# Shaping a minibinder for the loops of NosL

How does a helical protein grip a surface made almost entirely of loops? This site mixes greasy methionine and leucine side chains with charged groups and exposed backbone, so a binder must cover nonpolar surface without stranding polar atoms. The target is NosL, a nitrous oxide reductase accessory protein from a Calditrichota bacterium, and the binder has 90 residues.

Target sequence: MKKKFHWLVLWLLGSFLVGGCTPSPAPIRYGQDNCAHCQMLVMDAHFGTELVTDKGKIYVFDSIECLAWHSTASRMPPGQVHSRWVTPVDAPGTLVDAAGAFYLASDNLRSPMGMNLSAFRDESTARSFQQNYGGEVLRWDGVTALVGRRWGQSQ

Starting binder: QFEFFREFQREFPEISELMVKAKNPEDLVELLAEKLKDEELFERLGDFVDFDEIDEDLEELEKFMPGSRRYELFKALFSFLKKEYEKKQQ

Predicted starting complex, target first:
Amino acid sequence: MKKKFHWLVLWLLGSFLVGGCTPSPAPIRYGQDNCAHCQMLVMDAHFGTELVTDKGKIYVFDSIECLAWHSTASRMPPGQVHSRWVTPVDAPGTLVDAAGAFYLASDNLRSPMGMNLSAFRDESTARSFQQNYGGEVLRWDGVTALVGRRWGQSQ
Amino acid sequence: QFEFFREFQREFPEISELMVKAKNPEDLVELLAEKLKDEELFERLGDFVDFDEIDEDLEELEKFMPGSRRYELFKALFSFLKKEYEKKQQ
């Protein structure tokens, strides 16, 4: 009697584990994908970024600054963004969550669009780069504030 | 917007790779000088680029992305190409 009930529960649990799809990033196709902001080819694997919507649509960008600018409320309502992804500058070809990353704004580490932002997986690496290149270590909210000030004035 | 630069990137992947590799504009010019010993490539570049119109395209790019690495490298690239093309015409 209980053996038949356990079998149904196991099937239902297995279905829940298989049936869920979470919006997630895709590998950036360097030399093929266009930046969703500037429309240029995404070429430099040190700076590629992505925005993933709640419906699973992926926007690719060539830089942290393009991601930060495009994902503001004026370009994409905040309620439609699932996640943002950045490339650690010391690990090209990988993507990490933008909210958990550390950033360096340094004019000695030039970026494609000129805000000179680089991303890092952890604070110790960002501080090591800051020691070598100068500049300001930021979190994501600091990045959006910086880009908003600089590009908001020129817009 | 920037259709010329997108099409240039697609048409000349070997130059686009140098632009990614270059440390700065001066390094790019050195890499280009070696690459342009390939006469076929040089002729293809001269046929593709309208040097009478490139300054306007670069001005628009600068306005959109002032002080950017991308702008500085494209400026160096086309300034060098223009000089090399003019030397061949003399």

Every structure and binding effect described here is computed; none has been measured. All swaps are in the binder, and each mutant is built from and compared with the running best, initially the starting binder.

## Mutant 1: Q9F

Q: Does Q9F enhance predicted binding to NosL?

A: No, it greatly reduces predicted binding. Binder Q9, in helix 1, rests against target L41 and hydrogen-bonds to its backbone. A phenylalanine side chain cannot make that bond, which may matter, but the mutant cannot be placed reliably enough to read its contacts.

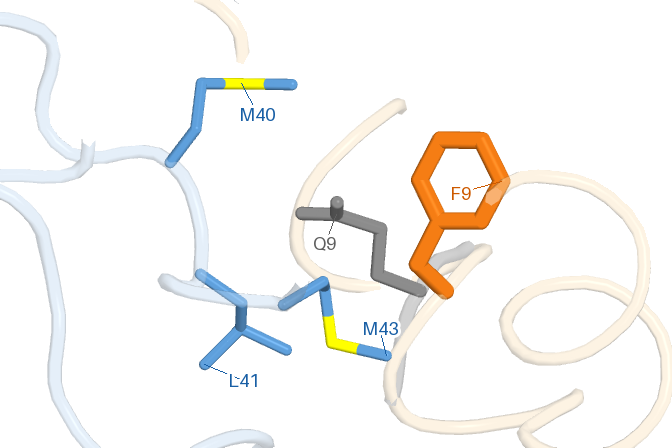
Q9F laid onto the earlier pose near target M40, L41 and M43, with the old side chain gray, the new one orange and target residues blue. The close-ups each come from a single predicted structure, whose polar contacts are dashed; the description keeps to bonds found in a majority of the models.

## Mutant 2: F2R+R70Q+E72Y

Q: Can F2R+R70Q+E72Y be regarded as beneficial for engaging the target?

A: No, it is predicted to be highly detrimental. Binder F2 covers target M40, while E72 only grazes target R110. Binder R70, in helix 6, lies against target M40 and P112 and forms a salt bridge with target D62, which neutral glutamine cannot reproduce. The mutant's pose is uncertain, and no single swap can be blamed.

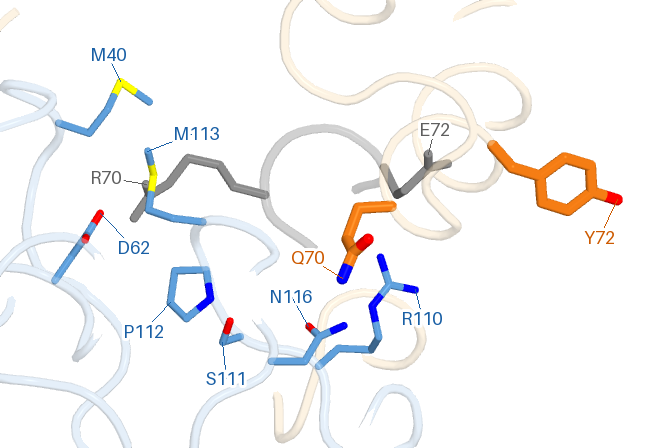
R70Q and E72Y laid onto the earlier pose near target M40, D62, R110 and P112.

## Mutant 3: Q9M+M65L+R70Y

Q: Where does Q9M+M65L+R70Y belong: stronger binder, weaker binder, or no change?

A: Weaker binder, as modelled. Binder M9 still touches target L41 but lacks the backbone bond, and Y70 trades the salt bridge to target D62 for a hydrogen bond. In the loop before helix 6, binder L65 reaches target C38 as well as M113, while its neighbour F64 loses contact. The polar losses may outweigh the new packing.

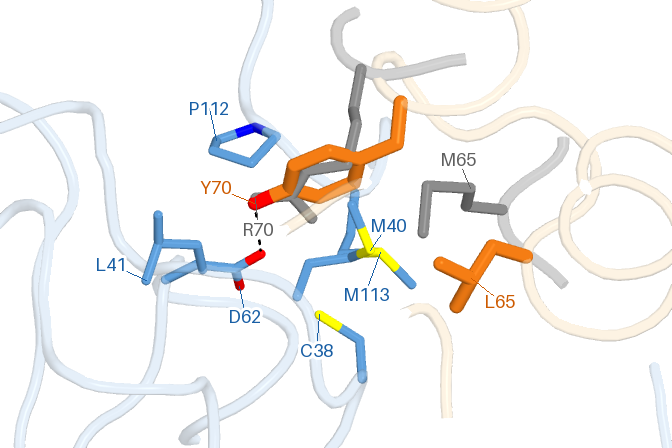
R70Y and M65L with target C38, M40, D62 and M113.

## Mutant 4: E72H

Q: What is the call on E72H: keep, cut, or indifferent?

A: Cut; predicted binding worsens sharply. Binder E72, in helix 6, hardly reaches target R110, whereas H72 hydrogen-bonds to it. Removing a negative charge near an arginine could be costly, but the contacts do not explain so large a drop.

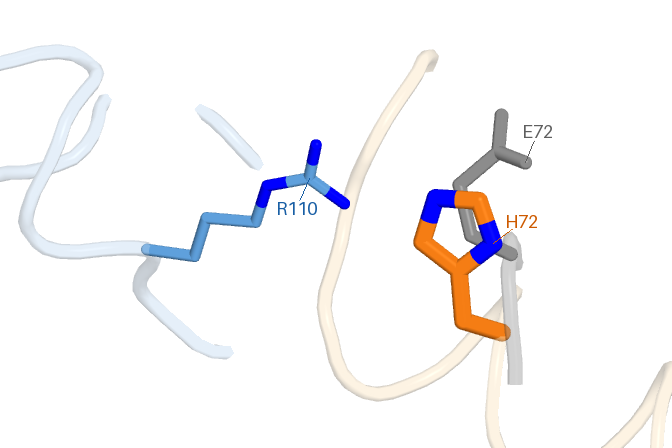
E72H beside target R110.

## Mutant 5: M65Y

Q: How does M65Y rate: helps, hurts, or neutral?

A: It helps predicted binding and becomes the running best. Binder M65 touches just target M113. Y65 spreads across target H37, C38, M113 and W151 and hydrogen-bonds to H37, taking over surface that binder F64 gives up. A broad ring with a polar tip seems to suit this mixed patch. Binder R10 and R70 also gain backbone bonds to target Q32 and L41, respectively.

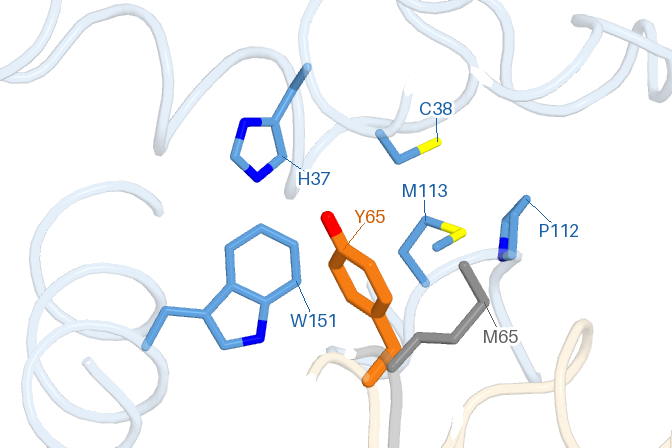
M65Y with target H37, C38, M113 and W151.

## Mutant 6: Y65I

Q: Does Y65I strengthen binding in the prediction?

A: No, predicted binding falls steeply. Binder I65 retains target M113 but loses H37, C38 and W151, and binder R10 loses its hydrogen bonds. Being greasy is apparently not enough here, since isoleucine lacks tyrosine's reach and hydroxyl.

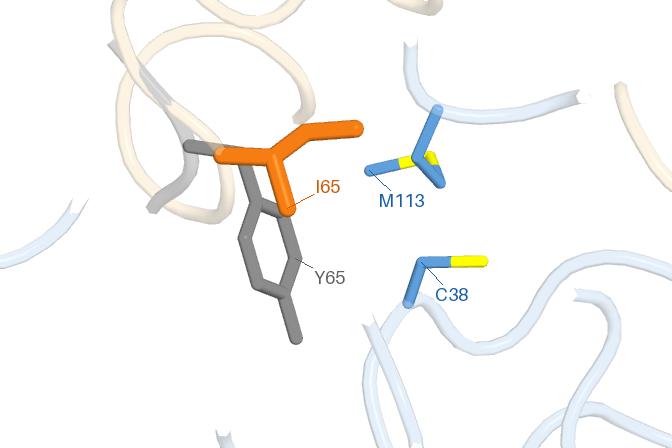
Y65I near target C38 and M113, with the old binder laid onto the new pose.

## Mutant 7: F5L+R69L+E72A

Q: Is F5L+R69L+E72A beneficial for engaging NosL?

A: No, it is predicted to be inconsequential, and the running best stays. The leucines preserve contact, binder L5 with target M40 and L69 with target R110. A72 gives up the salt bridge that binder E72 makes with target R110 in the running best. That bridge may be dispensable, or its loss may be offset by removing binder R69's positive charge nearby.

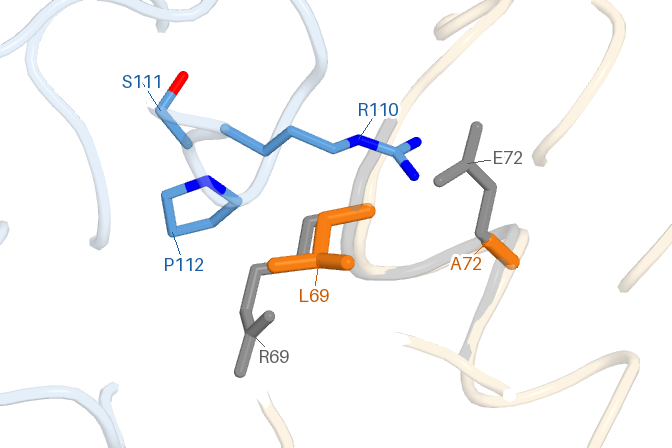
R69L and E72A beside target R110, S111 and P112.

## Mutant 8: Q9L

Q: Which bin takes Q9L: stronger binder, weaker binder, or no change?

A: Weaker binder, by prediction. Binder L9 loses the backbone bond to target L41 and only brushes that residue, while binder F5 leaves target M40. Leucine seems to give up glutamine's polar anchor without supplying useful packing in return.

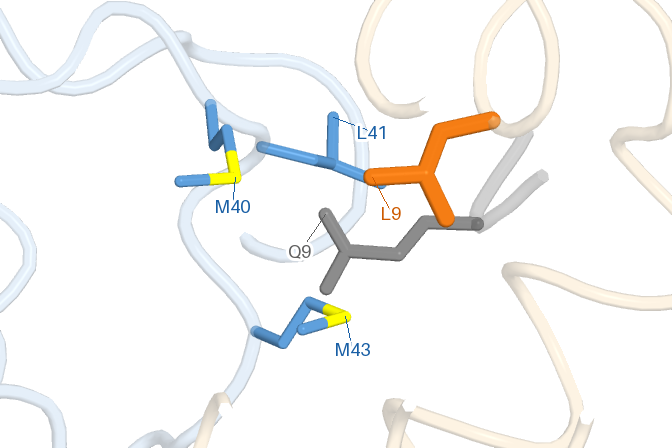
Q9L near target M40, L41 and M43.

## Mutant 9: R10I+V20H+E72D

Q: Should we keep R10I+V20H+E72D, cut it, or stay indifferent?

A: Cut; computed binding is far worse. Binder I10 still meets target L41 but cannot make arginine's hydrogen bonds to target N34 and the Q32 backbone. In helix 2, binder H20 keeps target D44 but loses M43. Binder D72 preserves the bridge to target R110, so the other swaps are likelier causes, though neither is isolated.

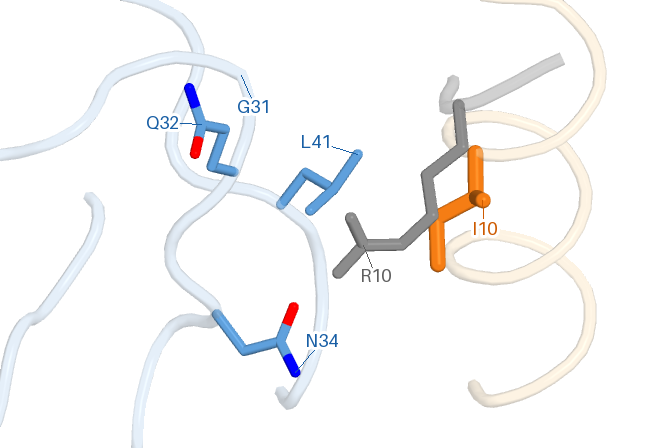
R10I with target G31, Q32, N34 and L41.

## Mutant 10: Q9K

Q: Does Q9K help, hurt, or leave things neutral?

A: It hurts predicted binding badly, and no dependable pose emerges. Lysine can donate hydrogen bonds, but it replaces a neutral amide with a charge beside greasy target L41, where shedding water is probably expensive.

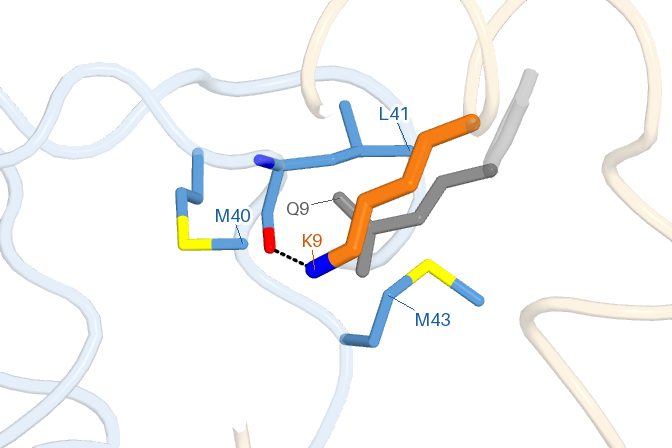
Q9K near target M40, L41 and M43.

## Mutant 11: V20A

Q: Does the V20A mutant enhance binding of the binder to NosL?

A: No, it reduces predicted binding. Binder V20 spans target M43 and D44, whereas alanine reaches only M43. Binder F5 and R10 lose contacts too, suggesting that valine's bulk helps seat the surrounding helices.

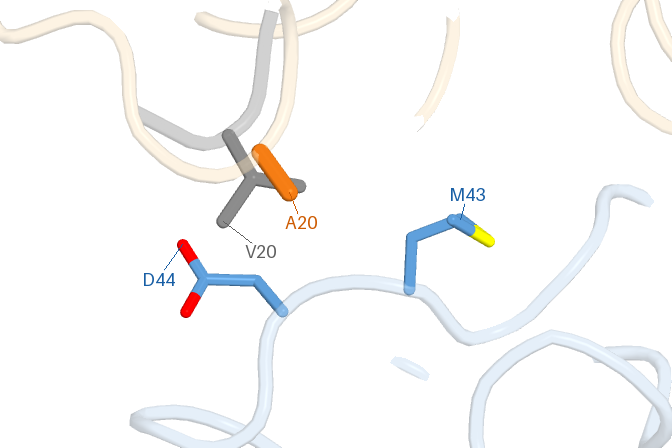
V20A beside target M43 and D44.

## Mutant 12: L73Y

Q: Can L73Y be counted as beneficial for target engagement?

A: Yes, it is predicted to be beneficial, and it joins M65Y in the running best. Neither side chain at this helix 6 position touches the target consistently, so the effect is probably indirect. Binder R69 gains a salt bridge to target D44 and contact with P112, and binder S16 meets target M43.

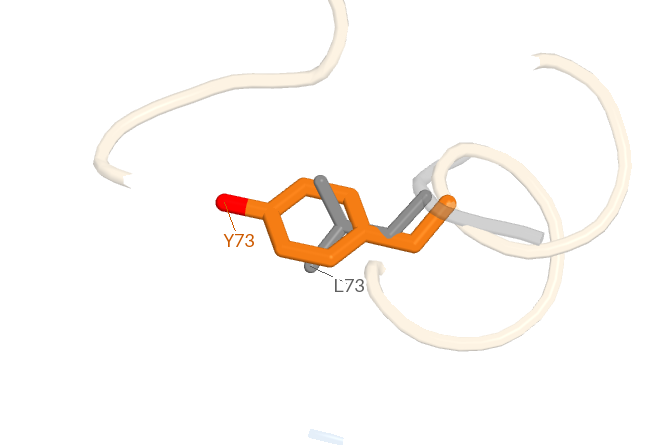
L73Y, with no target residue close enough to be drawn.

## Mutant 13: Q9F

Q: On this running best, does Q9F give a stronger binder, a weaker binder, or no change?

A: A much weaker binder, as computed. Binder F9 settles against target M43 instead of L41, the backbone bond disappears, and binder F5 loses target M40. The tyrosines at 65 and 73 apparently cannot compensate.

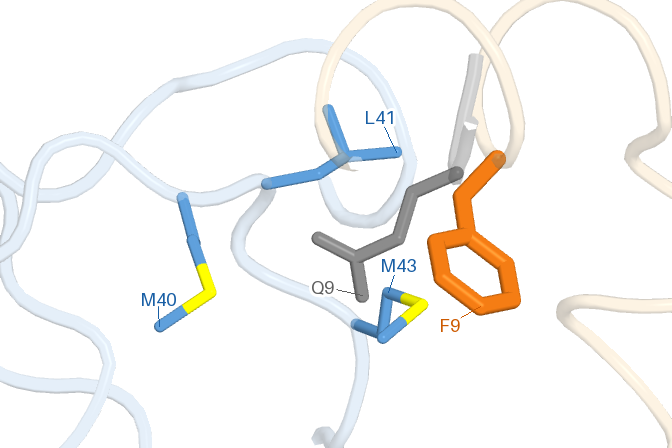
Q9F with target M40, L41 and M43.

## Mutant 14: M19F+R70K+F74Y

Q: What is the verdict on M19F+R70K+F74Y: keep, cut, or indifferent?

A: Cut; modelled binding worsens. Binder K70 holds the salt bridge to target D62 but drops arginine's bond to the target L41 backbone. Binder F74 skims target M40, while Y74 finds no lasting contact, and neither does position 19 before or after its swap. Helix 1 also loses contacts, and the blame cannot be divided.

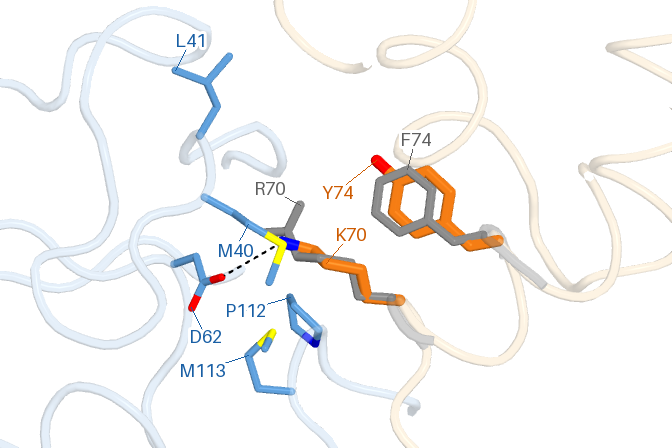
R70K and F74Y near target M40, L41, D62 and P112.

## Mutant 15: Q9F+R70K+F74Y

Q: How would you rate Q9F+R70K+F74Y: helps, hurts, or neutral?

A: It helps, by prediction, and all three swaps enter the running best. Binder F9 lies against target L41 without the hydrogen bond, but Y74 now bonds to the L41 backbone and covers target M40. Binder K70 keeps arginine's bonds to target L41, D62 and P112.

Q9F alone fares badly on the same parent, so R70K+F74Y changes its effect. Perhaps tyrosine takes over glutamine's polar job, freeing position 9 to be nonpolar, although no mutant separates Y74 from K70.

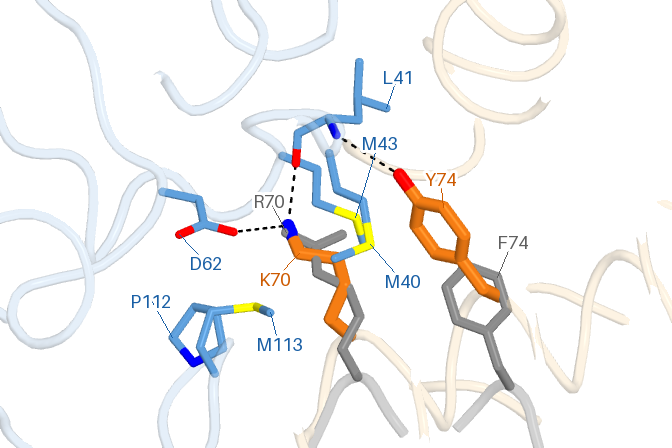
R70K and F74Y with target M40, L41, D62 and P112.

## Mutant 16: F2N+Y65M+K70V

Q: Does F2N+Y65M+K70V enhance binding to the target?

A: No, it greatly reduces predicted binding. Binder N2 scarcely reaches target M40, and M65 gives up target H37, C38 and W151. Binder V70 retains nonpolar contacts but loses the bridge to target D62 and the backbone bonds to L41 and P112. Each loss could contribute.

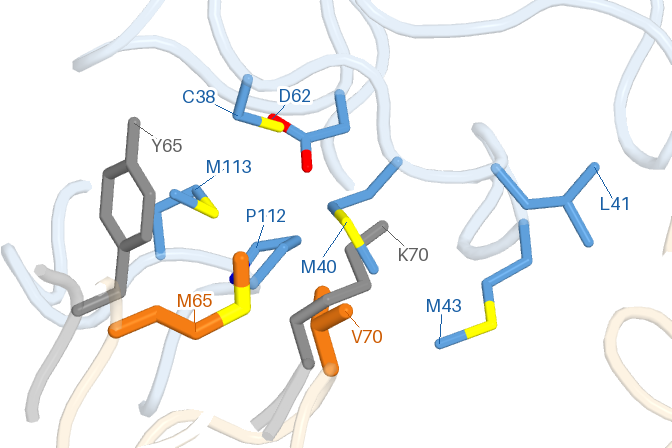
K70V and Y65M with target C38, M40, D62 and M113.

## What NosL wants from a binder

The overall best is mutant 15, carrying Q9F+M65Y+R70K+L73Y+F74Y. It is predicted to bind far better than the start, and its interface is modelled with confidence.

Final binder: QFEFFREFFREFPEISELMVKAKNPEDLVELLAEKLKDEELFERLGDFVDFDEIDEDLEELEKFYPGSRKYEYYKALFSFLKKEYEKKQQ

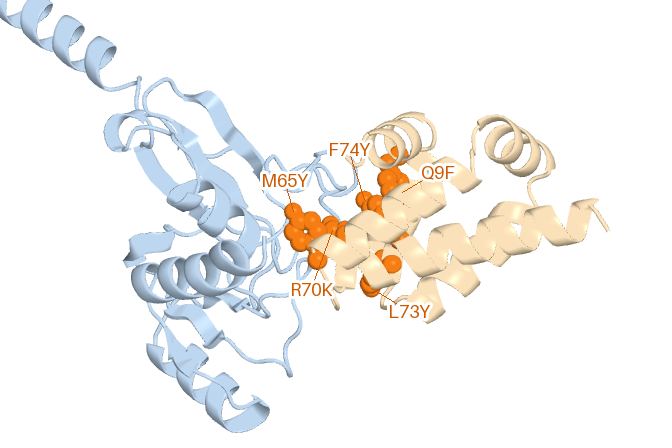
The final complex, with the target pale blue, the binder pale orange and side chains that differ from the start as orange spheres.

The predictions favor nonpolar cover over target M40, L41, M43 and M113, with polar partners placed among them. At binder position 65 they favor tyrosine, which reaches target C38 and W151 and bonds to H37. At 70 they favor a long, positive side chain facing target D62; every mutant lacking one does worse, though always alongside other swaps.

The target L41 backbone appears to want a partner from binder Q9 or Y74, with F9 favored only together with K70 and Y74. Binder F2 covers target M40, valine is preferred to alanine at 20, and tyrosine at 73 helps, touching target M43 in the final model. Binder positions 5 and 69 appear more tolerant.

The predictions argue against replacing binder Q9 on its own, putting aliphatic side chains at 65, removing the positive charge at 70, or placing histidine at 72. They also favor judging neighbouring swaps together, because the same side chain can fare very differently in different company.